# Interface swaps in an antibody Fv designed against Dred_2155

The target is the UPF0145 protein Dred_2155 from Desulforamulus reducens.

Target sequence: MIITTTGIIEGKPIRQYFGLVNGEAIMGANVVRDIFASITDIVGGRSGAYESKLAHAREIALEEMTEQARRMGANAIVGVDLDYEVIREGMLMVSASGTAVQI

Starting Fv, numbered sequentially along its heavy (H:) and light (L:) chains: VH: QVQLQQSGPRLVRPSQTLSLTCAISGDSVSSSGVIWSWIRQSPSRGLEWLGRTLYHKIWRNYYAVSVKSRITVNPDTSRNQFTLQLNSVTPEDTALYYCAREGYDEDNDEYEMYWGQGTLVTVSS VL: QSALTQPASVSGSPGQSITISCTGTSSDYEIYDDISWYQQHPDKAPKVLLYDVSKRPSGVSSRFSGSKSGNTASLTISGLQAEDQADYHCSSENPRFTLVFGGGTKLTVL

Folding the sequences together gives this model.
């Protein structure tokens, strides 16, 4: 499964659109305070001492999105976006979204 | 002061659907980030978390793997309540069922949990 | 099939300290950062004693403390009192926002 933030993959035209796919993970506990300081770094490409926990939450969100796309028969997801939201103190949501396609 | 009042049948026959209701006073079921849960307890299995719902921009539902194929938790904003539906019940679903509210008091920086009074449900023919 | 193992029972005398363990499977170590502990007296709903390993809500005695080392969380009750006789449960929340409970521990105060 190819996952990209771009709307297309050069040289591989989209043959079919399957629609929107999503995945999410929710991190609780004391990790949120330190993740909050690191979210900008991860969006910018680097993260601090809590990289492993945030990376795991991101991995879960991407896995759920990918499984949804796979059930649709897709081989790629384009226009992927990651979103980080504090639901409340001690609860951070990581969301992945994109468009499932056949290339 | 948040209060949770449970209602529903105490006897359900095998293969039927168990339906329980948790009515909320002192809060809204649609309060953002507040978690509404169903938990059951039996002598043989102890405490068992079944599922939860919460509102944050959209409704989100999470279910225990053991019941995921049979469970639905539904919020009802018009009646300010949430329900448990558990399909295809067996005698192993006999338990004391609790609803619960899990929240966070930002002013006091602490976790809050409120429980309903419990409903003993027997699954028997 | 509990993912969290607790001793079935523990006992102690008034004034002693006791510890109740809660051990998860080695396959999911990070789940235990969101460990909670509950006290349950007969015919009552459980009550939160600790959350996030060691945080106490208002109204919970400082005699209750929590810790975590590796894949094991511990609840310690110091200065054991007769009213501490109850069932004690642990729970863990994972990043998929689902929970599991331990099997529970019956504490007897002798």
């Amino acid at each position: 499964m190819i996952i990209t933030t771009t709307g297309i993959i050069e040289g591989k035209p989209i043959r079919q659109y399957f629609g929107l796919v999503n995945g999410e993970a929710i991190m609780g506990a004391n990790v949120v305070r330190d993740i909050f300081a690191s979210i900008t770094d991860i969006v910018g490409g680097r993260s601090g001492a809590y990289e492993s926990k945030l990376a795991h939450a991101r991995e879960i969100a991407l896995e759920e999105m990918t499984e949804q796309a796979r059930r649709m028969g897709a081989n790629a997801i384009v226009g992927v976006d990651l979103d980080y939201e504090v639901i409340r103190e001690g609860m951070l949501m990581v969301s992945a979204s994109g468009t499932a396609v056949q290339i | 002061q948040v209060q949770l009042q449970q209602s529903g049948p105490r006897l359900v026959r095998p293969s039927q659907t168990l339906s329980l209701t948790c009515a909320i006073s002192g809060d809204s079921v649609s309060s953002s980030g507040v978690i509404w849960s169903w938990i059951r307890q039996s002598p043989s299995r102890g405490l068992e978390w079944l599922g939860r719902t919460l509102y944050h921009k959209i409704w989100r539902n999470y279910y225990a793997v053991s019941v995921k194929s049979r469970i639905t938790v539904n919020p009802d904003t018009s009646r300010n309540q949430f329900t448990l539906q558990l399909n295809s019940v067996t005698p192993e679903d006999t338990a004391l069922y609790y609803c619960a509210r899990e929240g966070y008091d930002e002013d006091n920086d602490e976790y809050e949990m409120y429980w309903g009074q419990g409903t003993l449900v027997t699954v028997s023919s | 099939q509990s993912a969290l193992t607790q001793p079935a029972s523990v006992s102690g005398s008034p004034g002693q300290s006791i510890t109740i363990s809660c051990t998860g499977t080695s396959s999911d170590y990070e789940i235990y950062d969101d460990i909670s502990w509950y006290q349950q007296h007969p015919d009552k709903a459980p009550k939160v004693l600790l959350y996030d390993v060691s945080k106490r809500p208002s109204g919970v005695s400082s005699r209750f403390s929590g810790s975590k080392s590796g894949n094991t969380a511990s609840l310690t009750i110091s200065g054991l009192q007769a009213e501490d006789q109850a069932d004690y449960h642990c729970s863990s929340e994972n990043p998929r926002f689902t929970l599991v409970f331990g099997g529970g521990t019956k504490l007897t105060v002798l």

All structures and effects described here come from computation, and none has been measured in an experiment.

## The target's Glu85–Glu89 stretch and the light-chain loops

The first variant, H:Y104D + L:E30Y, leaves predicted binding about the same as in the starting design, which remains the current lead. In CDR-H3, H:Tyr104 rests against target Arg88 and Glu89, whereas the aspartate makes a backbone hydrogen bond to Arg88. Position L:30 in CDR-L1 has no lasting contact in either form. Elsewhere, target Lys53 trades a salt bridge with L:Asp33 for packing with L:Tyr32, so the changes may offset each other.

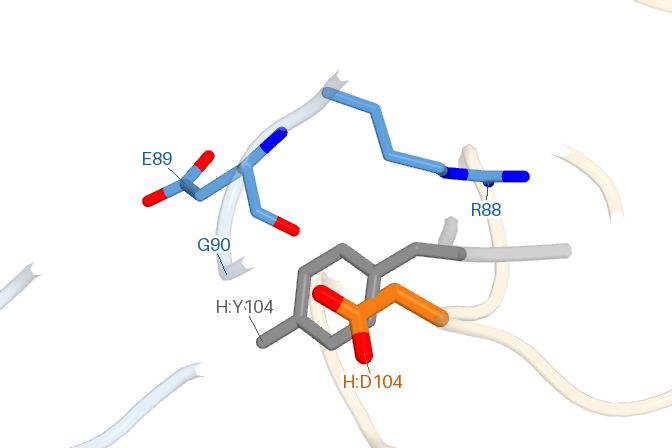
H:Y104D beside target Arg88, Glu89 and Gly90, with the old side chain in gray, the new one in orange and target residues in blue. Throughout, dashed lines are the polar contacts of just the one model drawn; the text follows the consensus of the predictions, so the two can differ.

H:H56S + L:E30G is predicted to diminish binding. H:His56 in CDR-H2 hydrogen-bonds to target Glu85 and lies against Ile87, and serine is probably too short to do both. Glycine could also loosen CDR-L1. The variant cannot be placed reliably on the target, so neither explanation can be checked against new contacts.

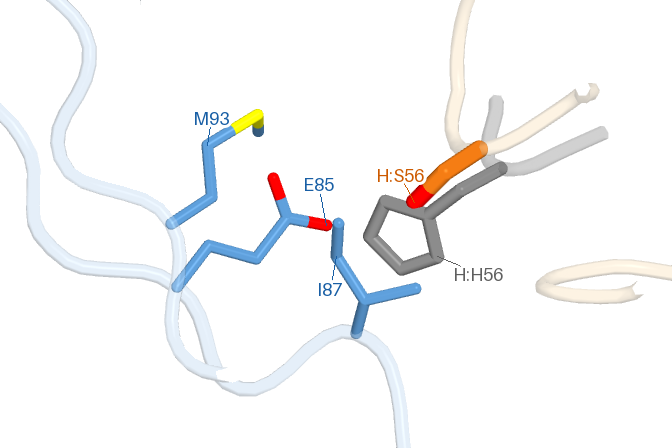
H:H56S with target Glu85, Ile87 and Met93.

With H:D109N + L:D34Y, predicted affinity is essentially unchanged. In CDR-H3, asparagine replaces a negative charge near target Glu89 with a hydrogen bond and packing. The CDR-L1 tyrosine meets target Gly28 and bonds to its backbone, where aspartate only grazed the surface. These changes look favorable, but H:Tyr104 also shifts its packing from Arg88 and Glu89 to Met91, which may cancel them. Neither swap is kept.

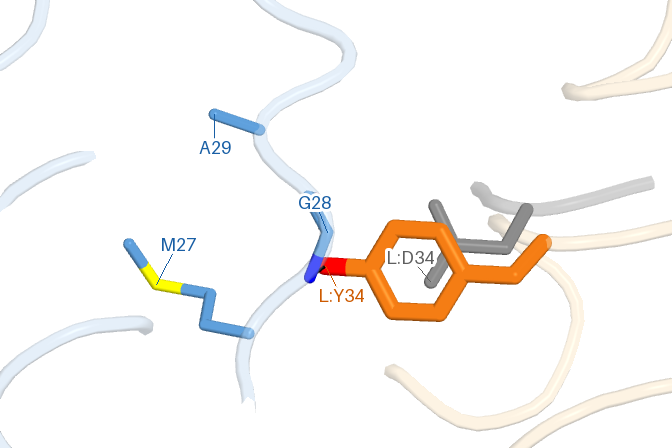
L:D34Y with target Met27, Gly28 and Ala29.

The H:L54F + L:F97Y variant is a poorer predicted binder. In CDR-H2, phenylalanine reaches target Ile26, Ile87 and Met91, whereas leucine only brushed Ile26. The CDR-L3 tyrosine keeps the contacts of L:Phe97 with Ile26 and Met91. Its hydroxyl may suit this nonpolar patch poorly, or the two enlarged residues may crowd each other, but the contacts alone do not explain the result.

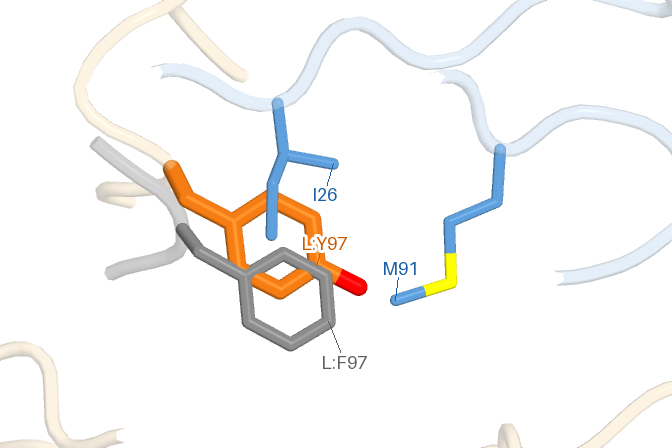
L:F97Y with target Ile26 and Met91.

H:H56M + H:Y104N brings a large predicted loss. Methionine cannot reproduce the histidine's hydrogen bond to target Glu85, and asparagine lacks the broad ring that lay against Arg88 and Glu89. Disturbing both ends of this stretch may be too costly, although the modelled complex is too uncertain to show what replaces those contacts.

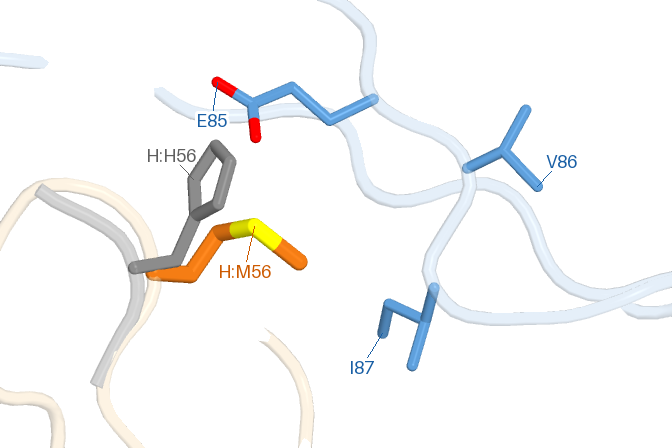
H:H56M with target Glu85, Val86 and Ile87, the old binder overlaid on the new pose.

## The light chain and the target's helices

Predicted affinity is lower for L:E93D + L:P95S, both in CDR-L3. L:Pro95 forms a main-chain hydrogen bond with the backbone of target Ile26 and sits against Ile60. Serine keeps Ile60 and bonds to Glu64, but the backbone link disappears and the Fv shifts. Position L:93 makes no stable contact before or after. Proline's rigid ring may hold the loop in the shape needed to meet the target's strand.

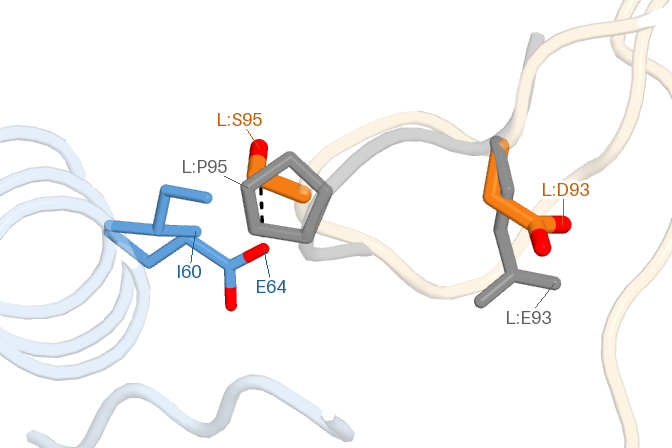
L:P95S and L:E93D with target Ile60 and Glu64, the old binder overlaid on the new pose.

The CDR-L1 pair L:Y29F + L:I31G makes no clear difference to predicted binding and is not retained. Neither original residue engages the target consistently, and the new glycine only skims Lys53. The Fv moves, gaining a salt bridge from H:Arg60 to target Glu85 but losing the one from L:Asp33 to Lys53, in what may be an even exchange.

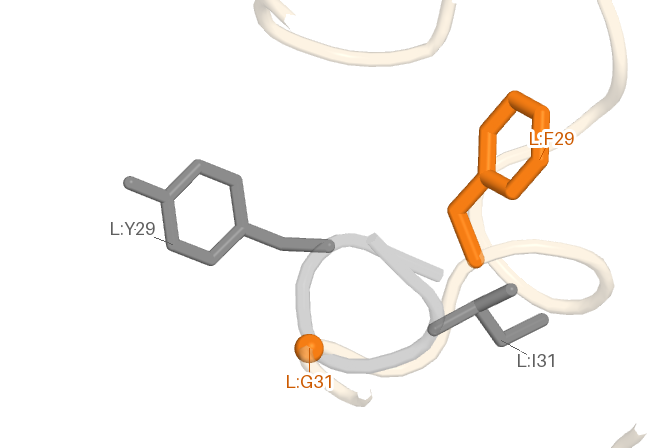
L:I31G and L:Y29F, with no target residue near enough to be drawn.

L:K55L + L:R96F is expected to bind about as well as the current lead, which is still the starting design. Leucine in CDR-L2 removes a positive charge near target Arg33, along with a hydrogen bond to Asn30. In CDR-L3, phenylalanine gives up salt bridges to target Glu63 and Glu64, keeps Ile60 and adds His56. Reduced repulsion and added packing may compensate for the missing polar bonds.

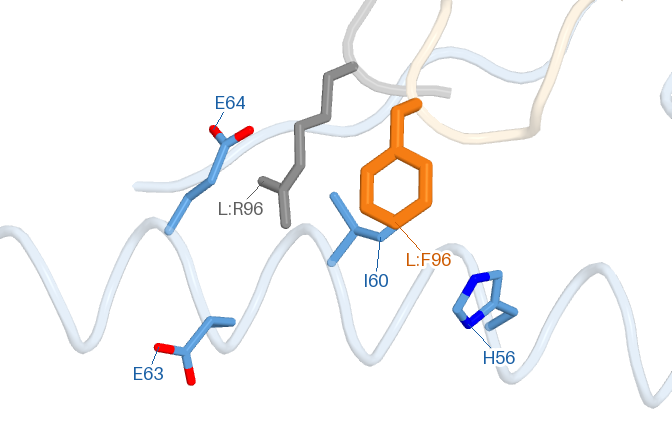
L:R96F with target His56, Ile60, Glu63 and Glu64.

## The heavy-chain loops around target Arg88

H:E102D + H:Y111L, both in CDR-H3, is predicted to boost binding and becomes the current lead. Neither original side chain has a persistent partner on the target. H:Asp102 now engages target Arg88 through a salt bridge and a backbone hydrogen bond, while H:Leu111 makes only glancing contact with it. The shorter acid may position its charge better against the arginine, though this variant does not separate the two swaps.

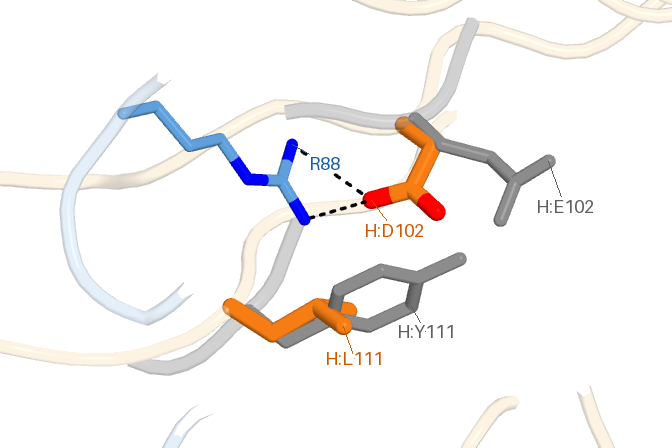
H:E102D and H:Y111L with target Arg88.

Against this new lead, H:G33Q + H:Y104D is expected to be a weaker binder. Glutamine in CDR-H1 adds packing and a backbone hydrogen bond to target Arg88, which glycine scarcely reached. H:Asp104 also meets Arg88, but it puts a negative charge beside Glu89, where the tyrosine had rested. That repulsion, together with a broken salt bridge between L:Arg96 and target Glu64, may outweigh the additions.

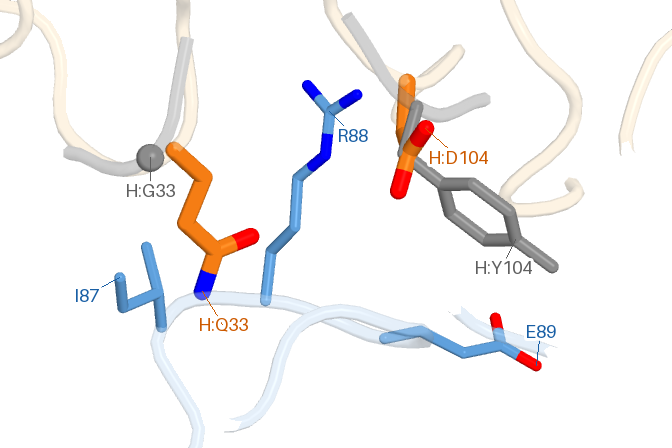
H:Y104D and H:G33Q with target Ile87, Arg88 and Glu89.

H:L54F + H:G103A yields a slight predicted gain, and both swaps are carried forward. H:Phe54 lies against target Ile26 and Ile87, whereas the lead's leucine just reached Ile87. Alanine in CDR-H3 touches Arg88 as lightly as glycine did, but H:Gly33 acquires a backbone hydrogen bond to that arginine. The ring plausibly fills the hydrophobic patch better. Since H:L54F accompanied a predicted loss when paired with L:F97Y, the partner swap or the background appears to matter.

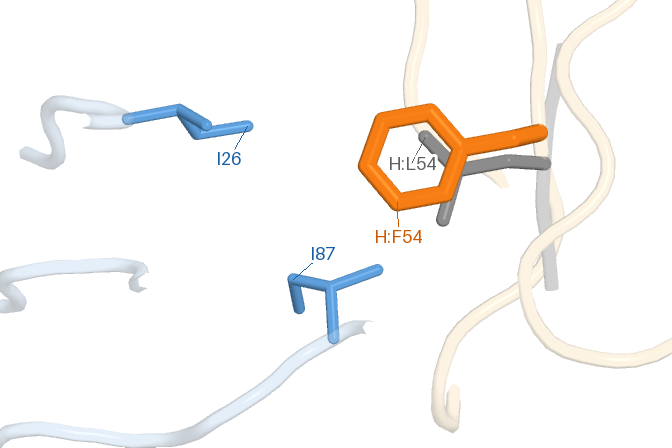
H:L54F with target Ile26 and Ile87.

For H:I35D + L:I31Y, predicted affinity is far lower. H:Ile35 in CDR-H1 covers target Met91, while aspartate leaves it and only grazes Arg88. L:Phe97 also loses Met91, and H:Phe54 loses Ile26. The CDR-L1 tyrosine finds a new contact with target His56, but placing a charge in the hydrophobic cluster probably costs much more than that contact returns.

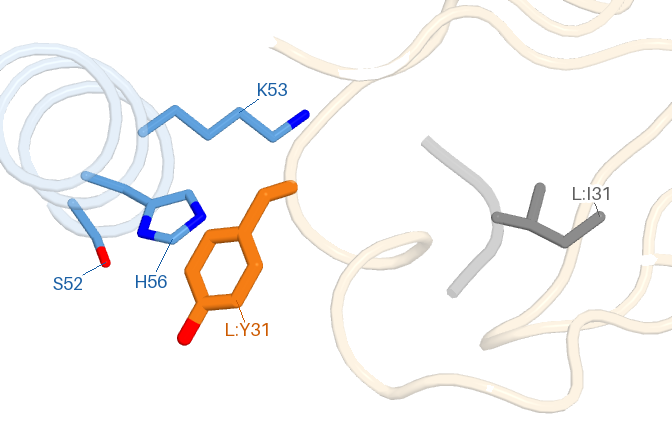
L:I31Y with target Ser52, Lys53 and His56, the old binder overlaid on the new pose.

H:K57R + H:Y104D is a poorer predicted binder than the current lead. Arginine preserves the CDR-H2 salt bridge to target Glu85, and H:Asp104 exchanges the tyrosine's packing against Arg88 and Glu89 for a salt bridge to Arg88. L:Asp34 even gains hydrogen bonds to the target backbone, so the contacts offer no clear cause. With H:Asp102 already paired to Arg88, a second acid may be worth less than the ring, which would fit the neutral result when H:Y104D was tried before H:Asp102 was present.

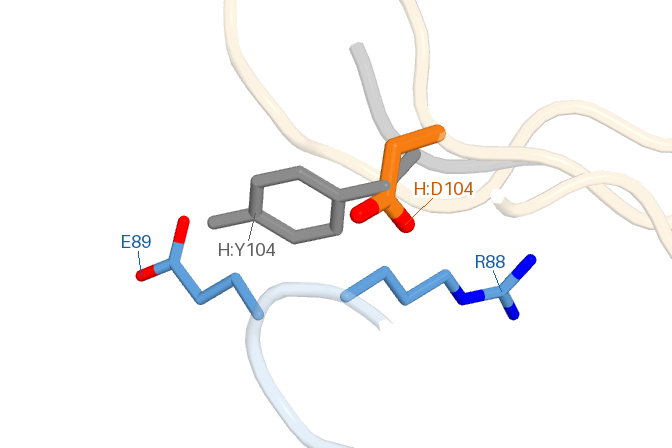
H:Y104D with target Arg88 and Glu89.

## The target's Glu24–Ile26 strand and the surrounding surface

H:R60L + L:R96F is predicted to diminish binding sharply. H:Arg60 in CDR-H2 forms a salt bridge with target Glu24 and lies along Met93, while leucine merely rests against Glu24. L:Phe96 trades the Glu63 salt bridge for contact with target His56. The Fv shifts, and L:Pro95 loses its backbone bond to Ile26. Because L:R96F was tolerated in an earlier pair, removal of H:Arg60 is the likelier cause.

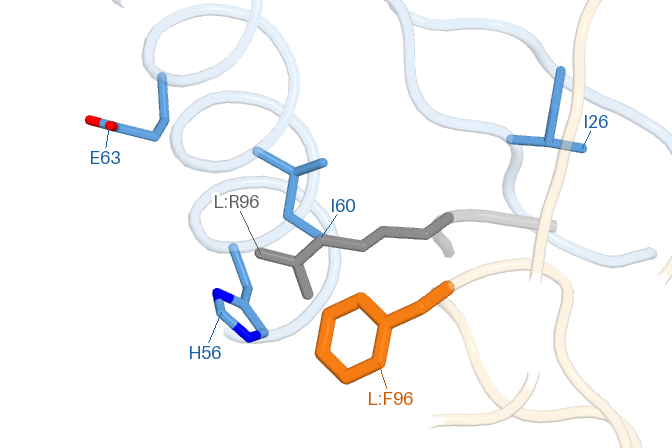
L:R96F with target Ile26, His56, Ile60 and Glu63.

Predicted binding holds level with H:G33S + H:L111Y, and the current lead stays. Serine keeps the backbone bond to target Arg88, adds a bond to the Ile87 backbone and nestles against both, but H:Phe54 and H:Tyr104 lose their packing with Ile87 and Arg88, respectively. The restored H:Tyr111, like leucine, hardly reaches Arg88. This suggests, without proving, that H:Asp102 supplied most of the earlier predicted gain.

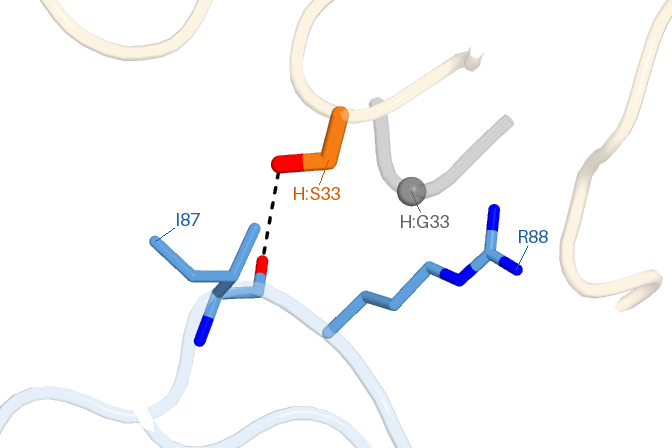
H:G33S with target Ile87 and Arg88.

The H:I35H + L:P95V variant is expected to be a much weaker binder. It alters both the isoleucine that covers target Met91 and the proline that meets Ile26 and Ile60. No dependable binding arrangement emerges, so the new contacts are unknown. A polar ring in the hydrophobic cluster and a less constrained CDR-L3 could each contribute.

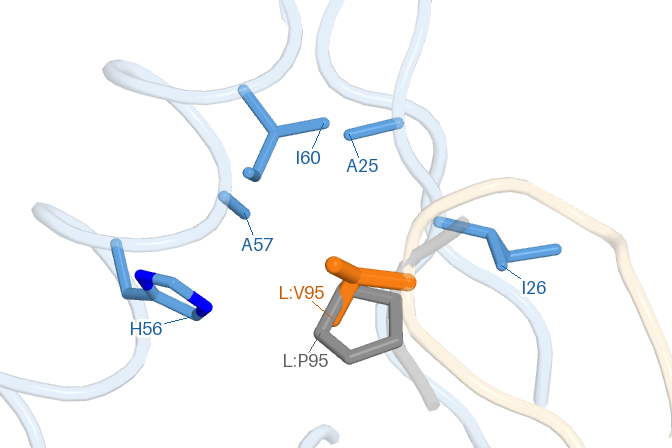
L:P95V with target Ala25, Ile26, His56, Ala57 and Ile60.

H:K57S + L:P95G results in a predicted loss. Serine forfeits the lysine's salt bridge to target Glu85 and finds no replacement. Glycine loses the backbone bond to Ile26 and retains only faint contact with Ala25, Ile26 and Ile60. All three replacements of L:Pro95 thus accompany lower predicted affinity, consistent with a loop-shaping role, although each comes with a second swap.

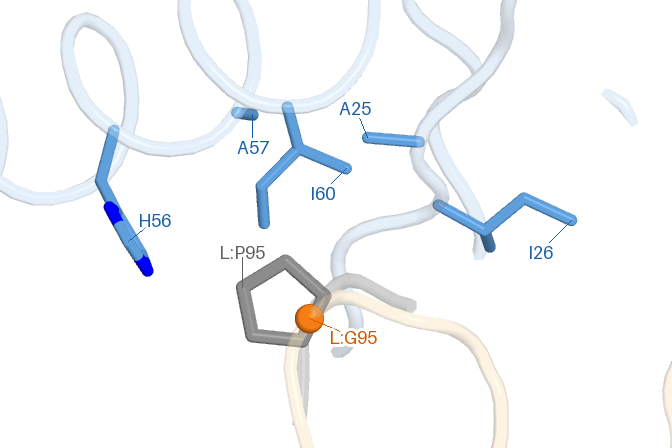
L:P95G with target Ala25, Ile26, His56, Ala57 and Ile60.

With H:I58R + L:I31F, predicted affinity is higher, and the variant becomes the current lead. Neither isoleucine holds a steady contact. H:Arg58 in CDR-H2 now joins H:Arg60 in pairing with target Glu24, while L:Phe31 in CDR-L1 lies against Lys53 and makes a backbone hydrogen bond to it. L:Tyr32 settles against target Val31 and Lys53 as the L:Asp33 salt bridge breaks. Both the added charge pairing and the aromatic cover for lysine's long hydrocarbon stem may contribute.

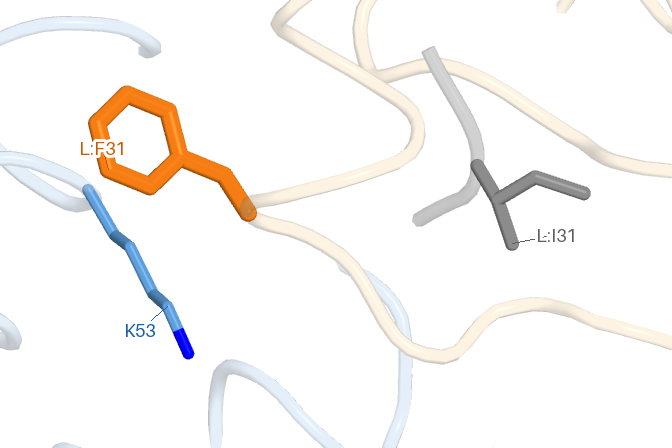
L:I31F with target Lys53, the old binder overlaid on the new pose.

## The whole interface

This last variant is the best overall, combining H:L54F + H:I58R + H:E102D + H:G103A + H:Y111L + L:I31F. It is a far better predicted binder than the starting design, and its interface is modelled with moderate confidence.

Final sequence: VH: QVQLQQSGPRLVRPSQTLSLTCAISGDSVSSSGVIWSWIRQSPSRGLEWLGRTFYHKRWRNYYAVSVKSRITVNPDTSRNQFTLQLNSVTPEDTALYYCARDAYDEDNDELEMYWGQGTLVTVSS VL: QSALTQPASVSGSPGQSITISCTGTSSDYEFYDDISWYQQHPDKAPKVLLYDVSKRPSGVSSRFSGSKSGNTASLTISGLQAEDQADYHCSSENPRFTLVFGGGTKLTVL

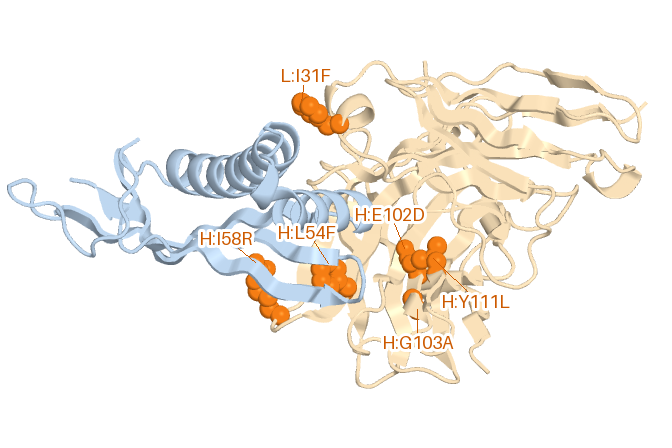
The final complex, with the target in pale blue, the binder in pale orange and side chains that differ from the start as orange spheres.

## What the target wants from a binder

The predictions favor a nonpolar cluster over target Ile26, Ile87 and Met91, supplied by H:Ile35, H:Phe54 and L:Phe97. Beside it, they favor proline at L:95, whose backbone pairs with that of Ile26.

Around this core, the preferred side chains complement the target's charges. Arginines at H:58 and H:60 meet Glu24, H:His56 and H:Lys57 meet Glu85, and a short acid at H:102 meets Arg88. Aromatic rings appear to suit the long charged side chains, with H:Tyr104 against Arg88 and Glu89, and L:Phe31 and L:Tyr32 against Lys53. Each predicted gain recruits positions that had little or no contact while leaving the established contact residues in place.

The predictions disfavor polar or charged residues in the hydrophobic cluster, replacement of L:Pro95 or H:His56, removal of the positive charge at H:57 or H:60, and an acid at H:104 once H:Asp102 is present. Extra hydrogen bonds alone do not reliably raise predicted affinity. Because every variant carries two swaps, these preferences for individual positions remain inferences.